Client: My target is the recombination, repair and ssDNA binding protein UvsY, possibly just one domain of it: MSRAITVKVATPKVIKALETKLATIKTDYANQEKNEAKYQKDFEKYRKALADYAIANIKKATNIRTNHRSWNNSLNIDFDVDTSGADFPAEPQREFEQLHAHTYKEIVEDITNALTILKMTDEETVNASTMKQIARYL

The starting binder is a nanobody: QVQLQESGGGLVQAGGSLRLSCVASGRTISTMAMVWFRQAPGKERKFVAAILGSMTHYAESVKGRFTISRDNAKNTVHLQMNSLKPEDTAVYYCHSSDTKTDESYWGKGTQVTVSS

Folding the sequences together gives this model.
Amino acid sequence: MSRAITVKVATPKVIKALETKLATIKTDYANQEKNEAKYQKDFEKYRKALADYAIANIKKATNIRTNHRSWNNSLNIDFDVDTSGADFPAEPQREFEQLHAHTYKEIVEDITNALTILKMTDEETVNASTMKQIARYL
Amino acid sequence: QVQLQESGGGLVQAGGSLRLSCVASGRTISTMAMVWFRQAPGKERKFVAAILGSMTHYAESVKGRFTISRDNAKNTVHLQMNSLKPEDTAVYYCHSSDTKTDESYWGKGTQVTVSS
């Protein structure tokens, strides 16, 4: 939407925003194993839906390629089916951020340090140069 | 306990430069917030600049003229003051704060006088 140019933001507002971001990041990091497990479960369901879709459309398949491996009793079949229809399964997406522990620790440290410094100032507003240092967390 | 000793103050003409130093003893400052305040005669103590980790912050009145820095090897914080104005005349105090214990420490101050 906007690029803040020379705009001074009230110090309490910046502190509140950073505190909110810090709490959100900590919550998301703590939950990321649970969120990843949910995504993997949804993706397994999607994979089954893809197989069902392929079976339902196999009579219209094109570019059929086969490899029968008699030495281990296996058959591999590759083929193409049309996926333009509204009944094609939707691929699940990760709707959460995933952070490495090192990156998480850096973000928490940066926000915590910014909060410490901003709580020591007697300036009513936070200037653009300081905002540039913290903008990526807001 | 932490002891802070400021140095580098003095008399300088307007437009000149000074470099203040604050040497800490008793504890490593690399994990502490290090802050410069100043107090003009008859005025309240005012924030000047702070450094913690890679984060720095400056009062609007000194932005672009003053630079705070830290030398962890010497356990020292510096304030480079350029383009000095008579309004910068004050006693400058070094302050350190431990973010975990809320303990804070003050130096005795160093006088900076900027003549017109």

Where do they meet?

Consultant: On a largely helical surface. With each chain numbered sequentially, not by an antibody scheme, the nanobody's CDR2 lies across the target's Asn113, Thr116 and Ile117 and reaches Thr130, Gln133 and Ile134. Other binder residues meet Met120 and the loop holding Thr121, Asp122, Glu123 and Asn127. Every structure and change in binding here comes from computation, not measurement. We compare each mutant with the best design so far, the incumbent.

Client: What does A50Y+S97R do? The binder's Ala50 rests on the target's Ile117, and Ser97 grazes Met120.

Consultant: Predicted affinity is far lower, and no reliable pose emerges. Both side chains grow considerably beside hydrophobic target residues, so crowding is plausible, though either mutation could be responsible.

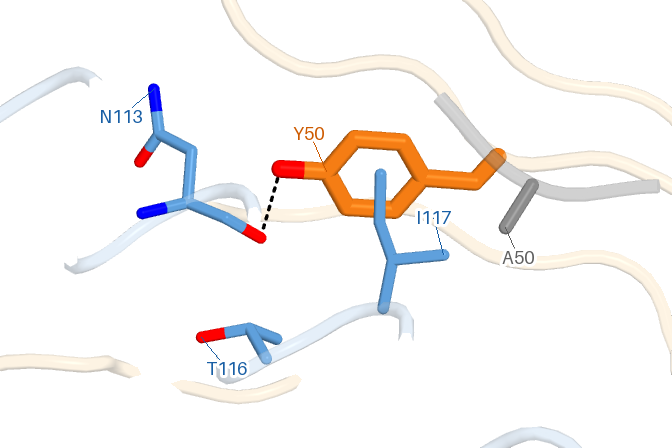
A50Y near the target's Asn113, Thr116 and Ile117, with the old side chain gray, the new one orange and target residues blue. Each close-up shows one of several predicted models, with close polar atoms joined by dashes; only those that persist from model to model count as bonds in the text.

Client: And L52F+S97G? Our Leu52 lies against the target's Asn113, Thr116 and Ile117, while Ser97 has that faint Met120 contact.

Consultant: The modelled interaction is about unchanged. Phe52 covers the same residues, and Gly97 still brushes Met120. The binder's Thr56 gains a hydrogen bond to Gln133, while Thr99 leaves Thr116. Position 52 apparently has room for a ring.

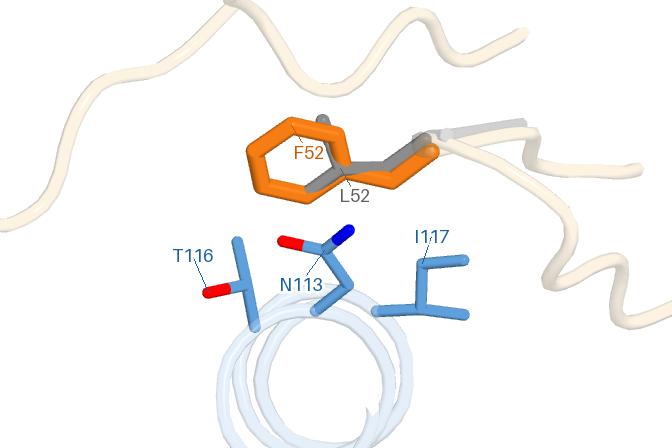
L52F beside the target's Asn113, Thr116 and Ile117.

Client: How about S54I+Y58H? Our Ser54 skims the target's Asp110 and Gln133, and Tyr58 makes a backbone hydrogen bond to Asn127.

Consultant: It is computed to be neutral. His58 keeps the bond, as a backbone contact can. Ile54 leans on Asp110 but offers its charge no partner. Our Thr56 gains a Gln133 hydrogen bond, while Met55 loses Ile134 and Thr99 loses Thr116.

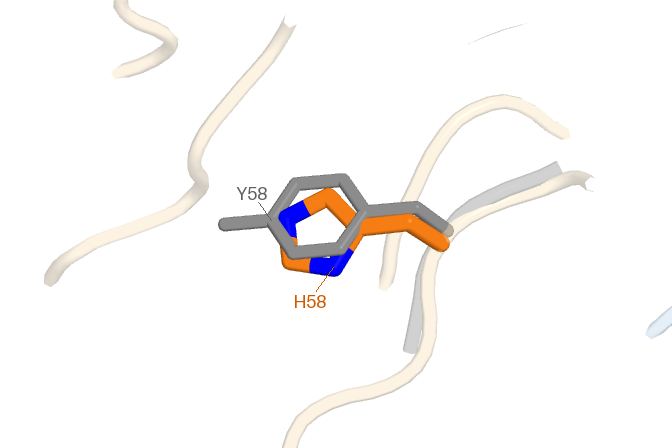
Y58H, with no target residue close enough to be drawn.

Client: What of T56S+T99S? Our Thr56 has a backbone hydrogen bond to the target's Gln133, and Thr99 sits against Thr116.

Consultant: Predicted affinity holds roughly level. Ser56 retains the bond and Ser99 only brushes Thr116, so neither threonine's methyl group seems essential.

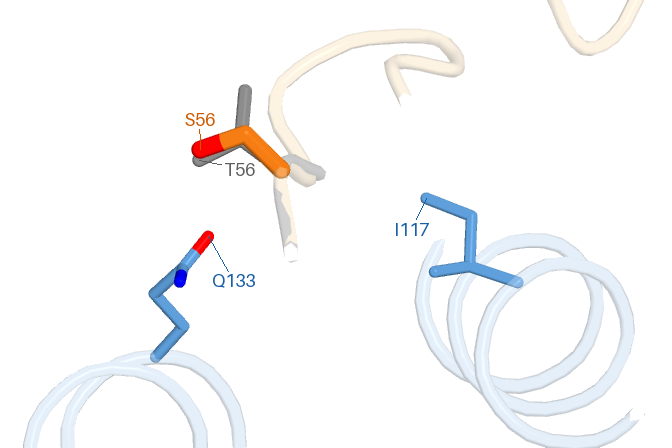
T56S with the target's Ile117 and Gln133.

Client: And A50M alone, replacing the alanine against the target's Ile117?

Consultant: The modelled interaction gets much weaker, without a dependable pose. Methionine is hydrophobic and flexible, so size is the likely problem. A tight space at Ile117 would also fit the Tyr50 mutant.

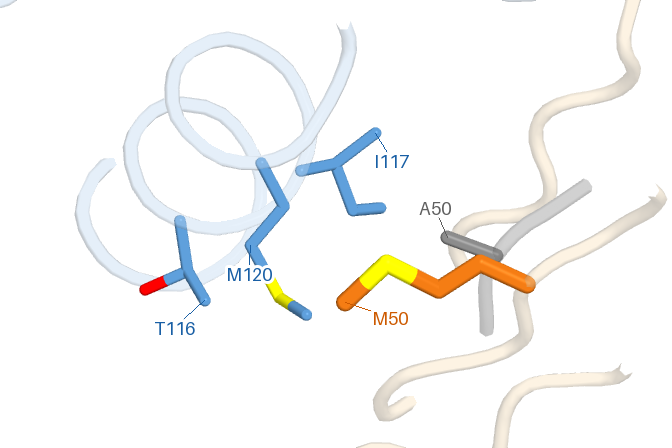
A50M near the target's Thr116, Ile117 and Met120.

Client: What happens with A33M+I51F? Our Ala33 in CDR1 contacts the target's Met120, and Ile51 just reaches Ile117.

Consultant: The pair is computed to be unfavorable, and the binder's placement becomes uncertain. Extra bulk may disturb the fit or the nanobody's own packing, but I cannot separate the mutations.

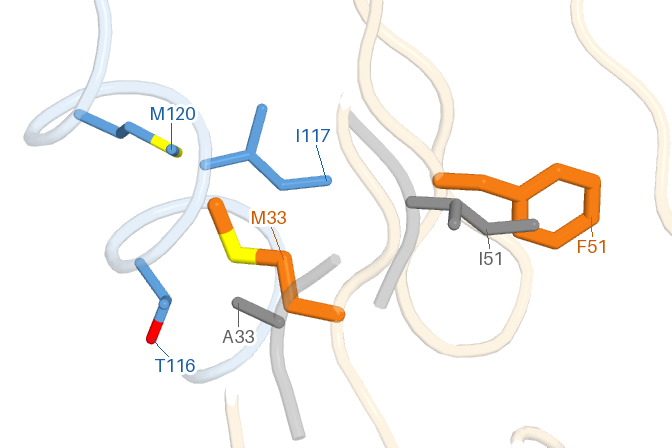
A33M+I51F with the target's Thr116, Ile117 and Met120.

Client: And A33G+L52A? That trims our Ala33 at the target's Met120 and our Leu52 at Asn113, Thr116 and Ile117.

Consultant: By the score, it about ties the incumbent. Ala52 still meets the same residues. Gly33 only grazes Thr116 and Met120, but our Val35 now settles on Met120, perhaps compensating. Leucine's bulk looks dispensable.

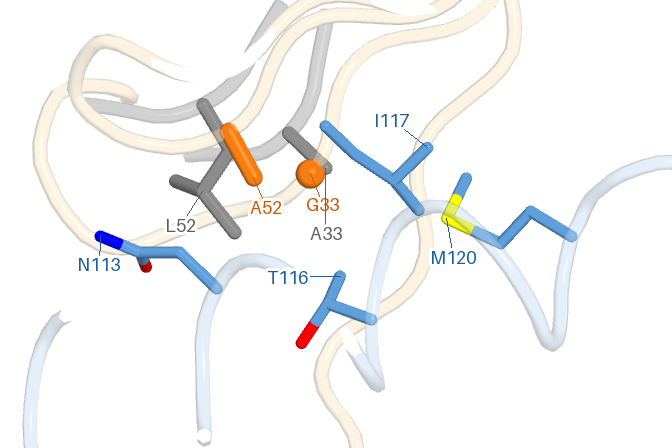
A33G+L52A beside the target's Asn113, Thr116, Ile117 and Met120.

Client: What about V35P+L52I? In the incumbent, Val35 lightly touches the target's Met120, and Leu52 covers Asn113, Thr116 and Ile117.

Consultant: It is predicted to diminish binding, with no trustworthy pose. Proline removes a backbone hydrogen-bond donor and could distort its strand, while isoleucine branches close to the backbone. Either might spoil the fit.

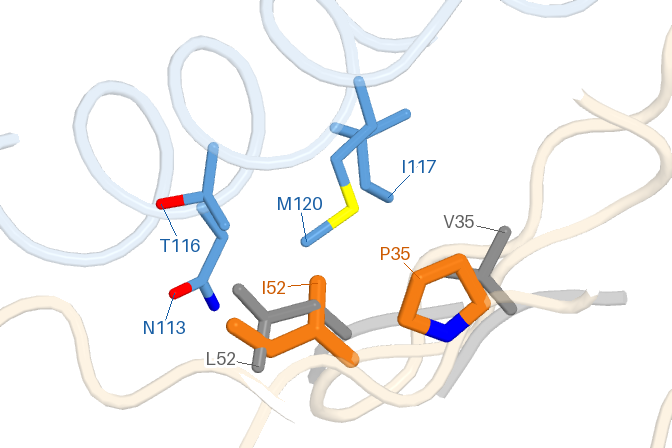
V35P+L52I near the target's Asn113, Thr116, Ile117 and Met120.

Client: And S54R, where our serine has only glancing contact with the target's Asp110 and Gln133?

Consultant: Predicted affinity is higher, so this becomes the incumbent. Arg54 forms a salt bridge with Asp110, which apparently outweighs the nearby like charge of the target's Arg136 and our Met55 losing Ile134. The neutral Ile54 mutant also suggests that charge matters more than mere contact here.

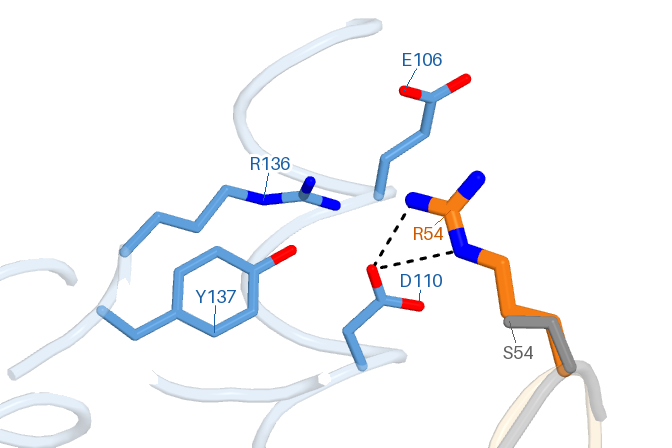
S54R among the target's Glu106, Asp110, Arg136 and Tyr137.

Client: With Arg54 in place, what does G53R+T99I do? Our Gly53 scarcely reaches the target's Asn113, and Thr99 rests on Thr116.

Consultant: It is inferior by the score. Arg53 makes a salt bridge with Glu109, and Ile99 stays on Thr116. However, our Met55 moves from Asp110 and Asn113 toward Ile117, Gln133 and Ile134. That rearrangement could carry a cost, but the contacts do not settle it.

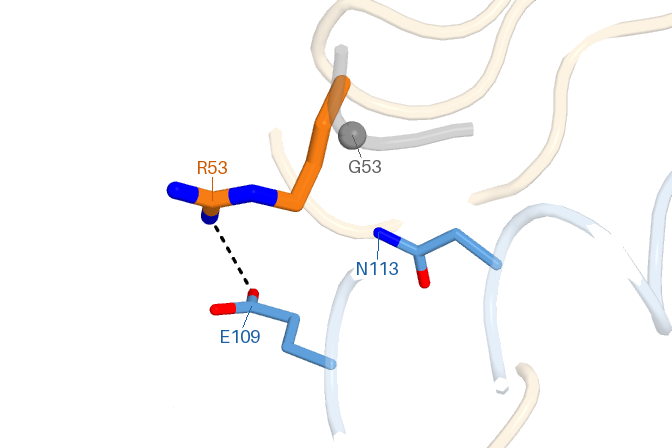
G53R with the target's Glu109 and Asn113.

Client: And M55S? The incumbent's Met55 lies against the target's Asp110, Asn113 and Ala114.

Consultant: The modelled interaction gets far weaker, and no convincing pose remains. Methionine probably anchors CDR2 by filling a space that short, polar serine leaves empty.

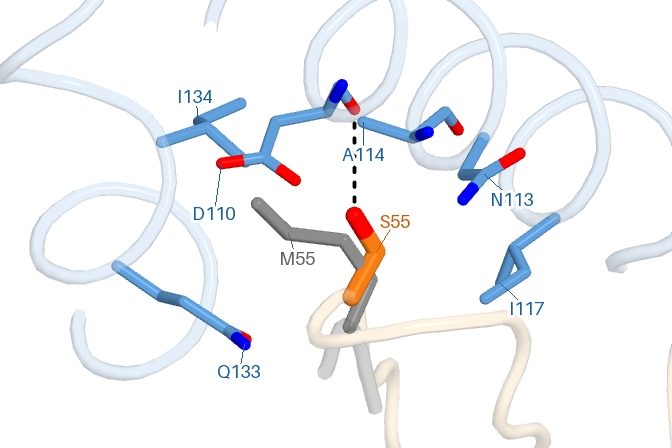
M55S amid the target's Asp110, Asn113, Ala114, Ile117, Gln133 and Ile134.

Client: How does L52F+A59R fare? Our Leu52 still contacts the target's Asn113, Thr116 and Ile117, and Ala59 touches Glu123.

Consultant: It is predicted to boost binding, and both mutations join the incumbent. Phe52 keeps leucine's partners, while Arg59 retains Glu123 and forms a salt bridge with Asp122. Our Val35 and Phe47 gain Met120, and Glu60 makes a backbone hydrogen bond to Glu123, though Ala33 loses Met120 and His57 stops packing against Thr121. A positive charge suits this acidic loop, but neither mutation is tested alone.

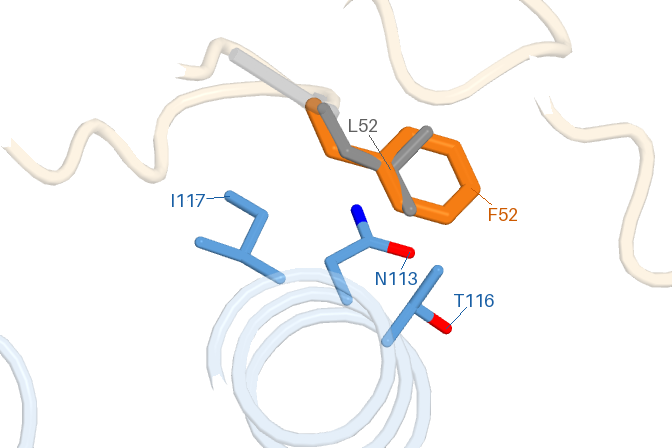
L52F against the target's Asn113, Thr116 and Ile117.

Client: And F52A+G53T? Our Phe52 covers the target's Asn113, Thr116 and Ile117, and Gly53 brushes Asn113.

Consultant: The modelled interaction gets stronger, making this the incumbent. Ala52 keeps only Asn113, and Thr53 hydrogen-bonds to Glu109. Our Arg54 adds a salt bridge to Glu109, Phe37 reaches Met120 and Phe47 reaches Ile117, while Met55 leaves Asp110. Removing the ring may let the binder settle differently as the hydroxyl finds a partner, so the credit belongs to the pair.

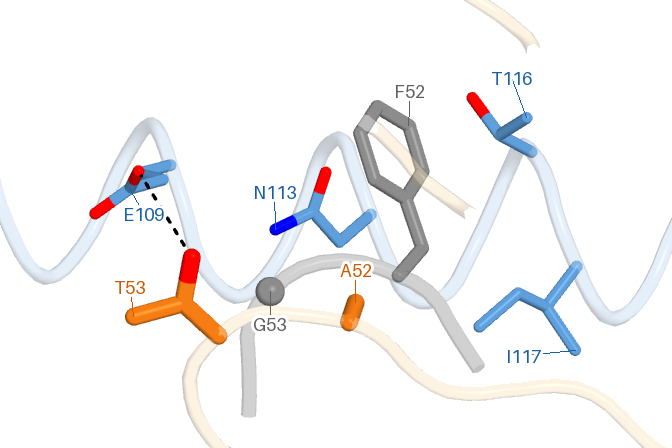
F52A+G53T with the target's Glu109, Asn113, Thr116 and Ile117.

Client: What about T53I+T99I? Our Thr53 has that bond to the target's Glu109, and Thr99 in CDR3 meets Thr112 and Thr116.

Consultant: Predicted affinity stays about the same, so the incumbent stands. Ile53 rests on Glu109 without the hydrogen bond, and Ile99 contacts Glu109, Thr112 and Asn113. Either the bond contributes little or new packing offsets its loss.

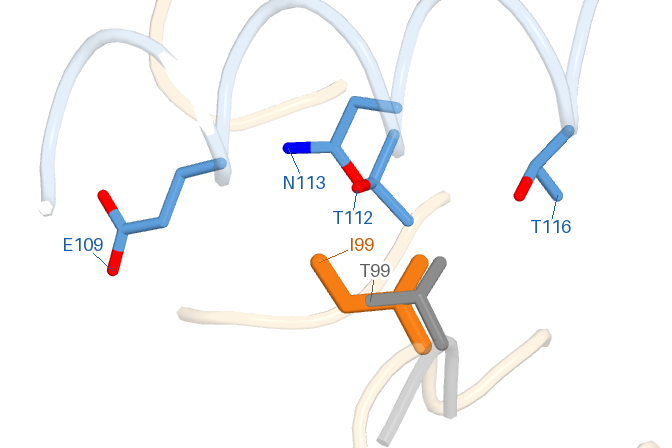
T99I beside the target's Glu109, Thr112, Asn113 and Thr116.

Client: And V35L+A52V? Our Val35 sits on the target's Met120, and Ala52 on Asn113.

Consultant: That is computed to be unfavorable. Leu35 keeps Met120 and Val52 adds Ile117, but our Phe47 loses both, gaining a backbone hydrogen bond to Asp122. Thr53 switches its bond from Glu109 to Asn113. The larger side chains may push Phe47 off the hydrophobic patch.

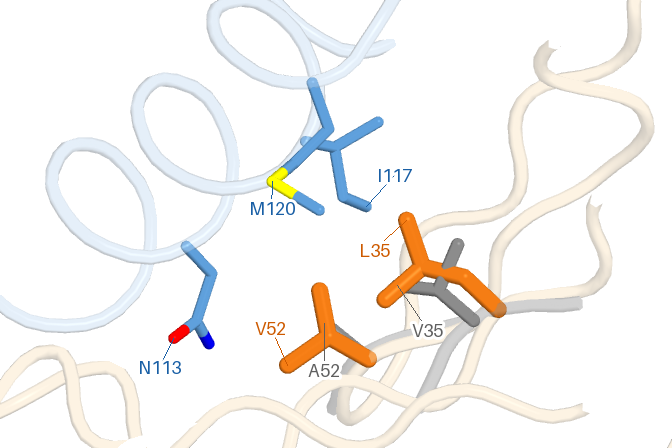
V35L+A52V near the target's Asn113, Ile117 and Met120.

Client: What does V35Y+R59Q do? Our Val35 contacts the target's Met120, while Arg59 pairs with Asp122 and leans on Glu123.

Consultant: Predicted affinity is much lower. Tyr35 reaches Ile117 and Met120, but our Phe47 again loses both. Uncharged Gln59 only grazes Asp122 and Glu123. Crowding and the missing salt bridge could each contribute.

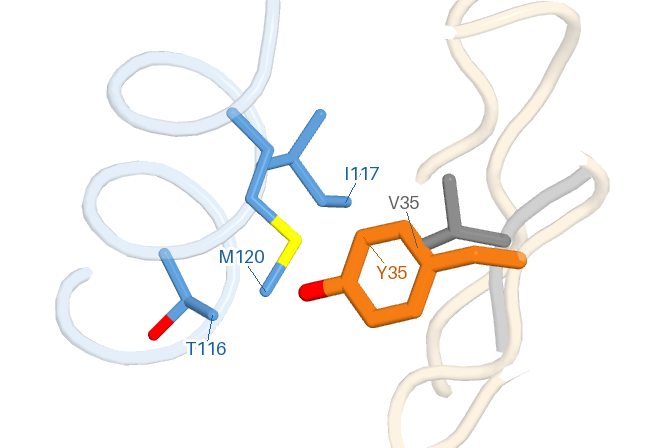
V35Y with the target's Thr116, Ile117 and Met120.

Client: Which design comes out best overall?

Consultant: The one carrying L52A+G53T+S54R+A59R, which is far superior to the start by the score and has a confidently predicted interface: QVQLQESGGGLVQAGGSLRLSCVASGRTISTMAMVWFRQAPGKERKFVAAIATRMTHYRESVKGRFTISRDNAKNTVHLQMNSLKPEDTAVYYCHSSDTKTDESYWGKGTQVTVSS

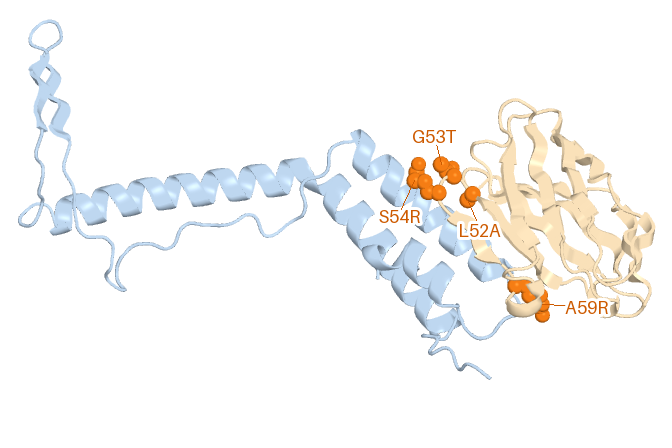
The whole final complex, with the target pale blue, the binder pale orange and side chains that differ from the start as orange spheres.

Client: So what does this target want from a binder?

Consultant: The predictions favor a snug hydrophobic center with positive charges on either side. The target's Ile117 and Met120 form that center, covered by the binder's Val35, Phe37, Phe47, Ala50, His57 and His95. Position 50 should stay small, and position 55 needs a long nonpolar side chain like methionine, which ends up against Ala114, Ile117 and Ile134.

On the flanks, they favor Arg54 facing the target's Glu109 and Asp110, and Arg59 facing Asp122 and Glu123. Alanine at 52 with threonine at 53 suits the Asn113 and Glu109 surface, though both positions allow alternatives. Our Thr56, His57 and Glu60 supply hydrogen bonds to Gln133, Thr130 and the Glu123 and Asn127 loop.

The models argue against enlarging Ala50, shortening Met55 to serine or displacing Phe47. Replacing Val35 also looks risky, although that evidence comes only from paired mutations. And as the Arg53 mutant shows, an extra salt bridge does not guarantee higher predicted affinity.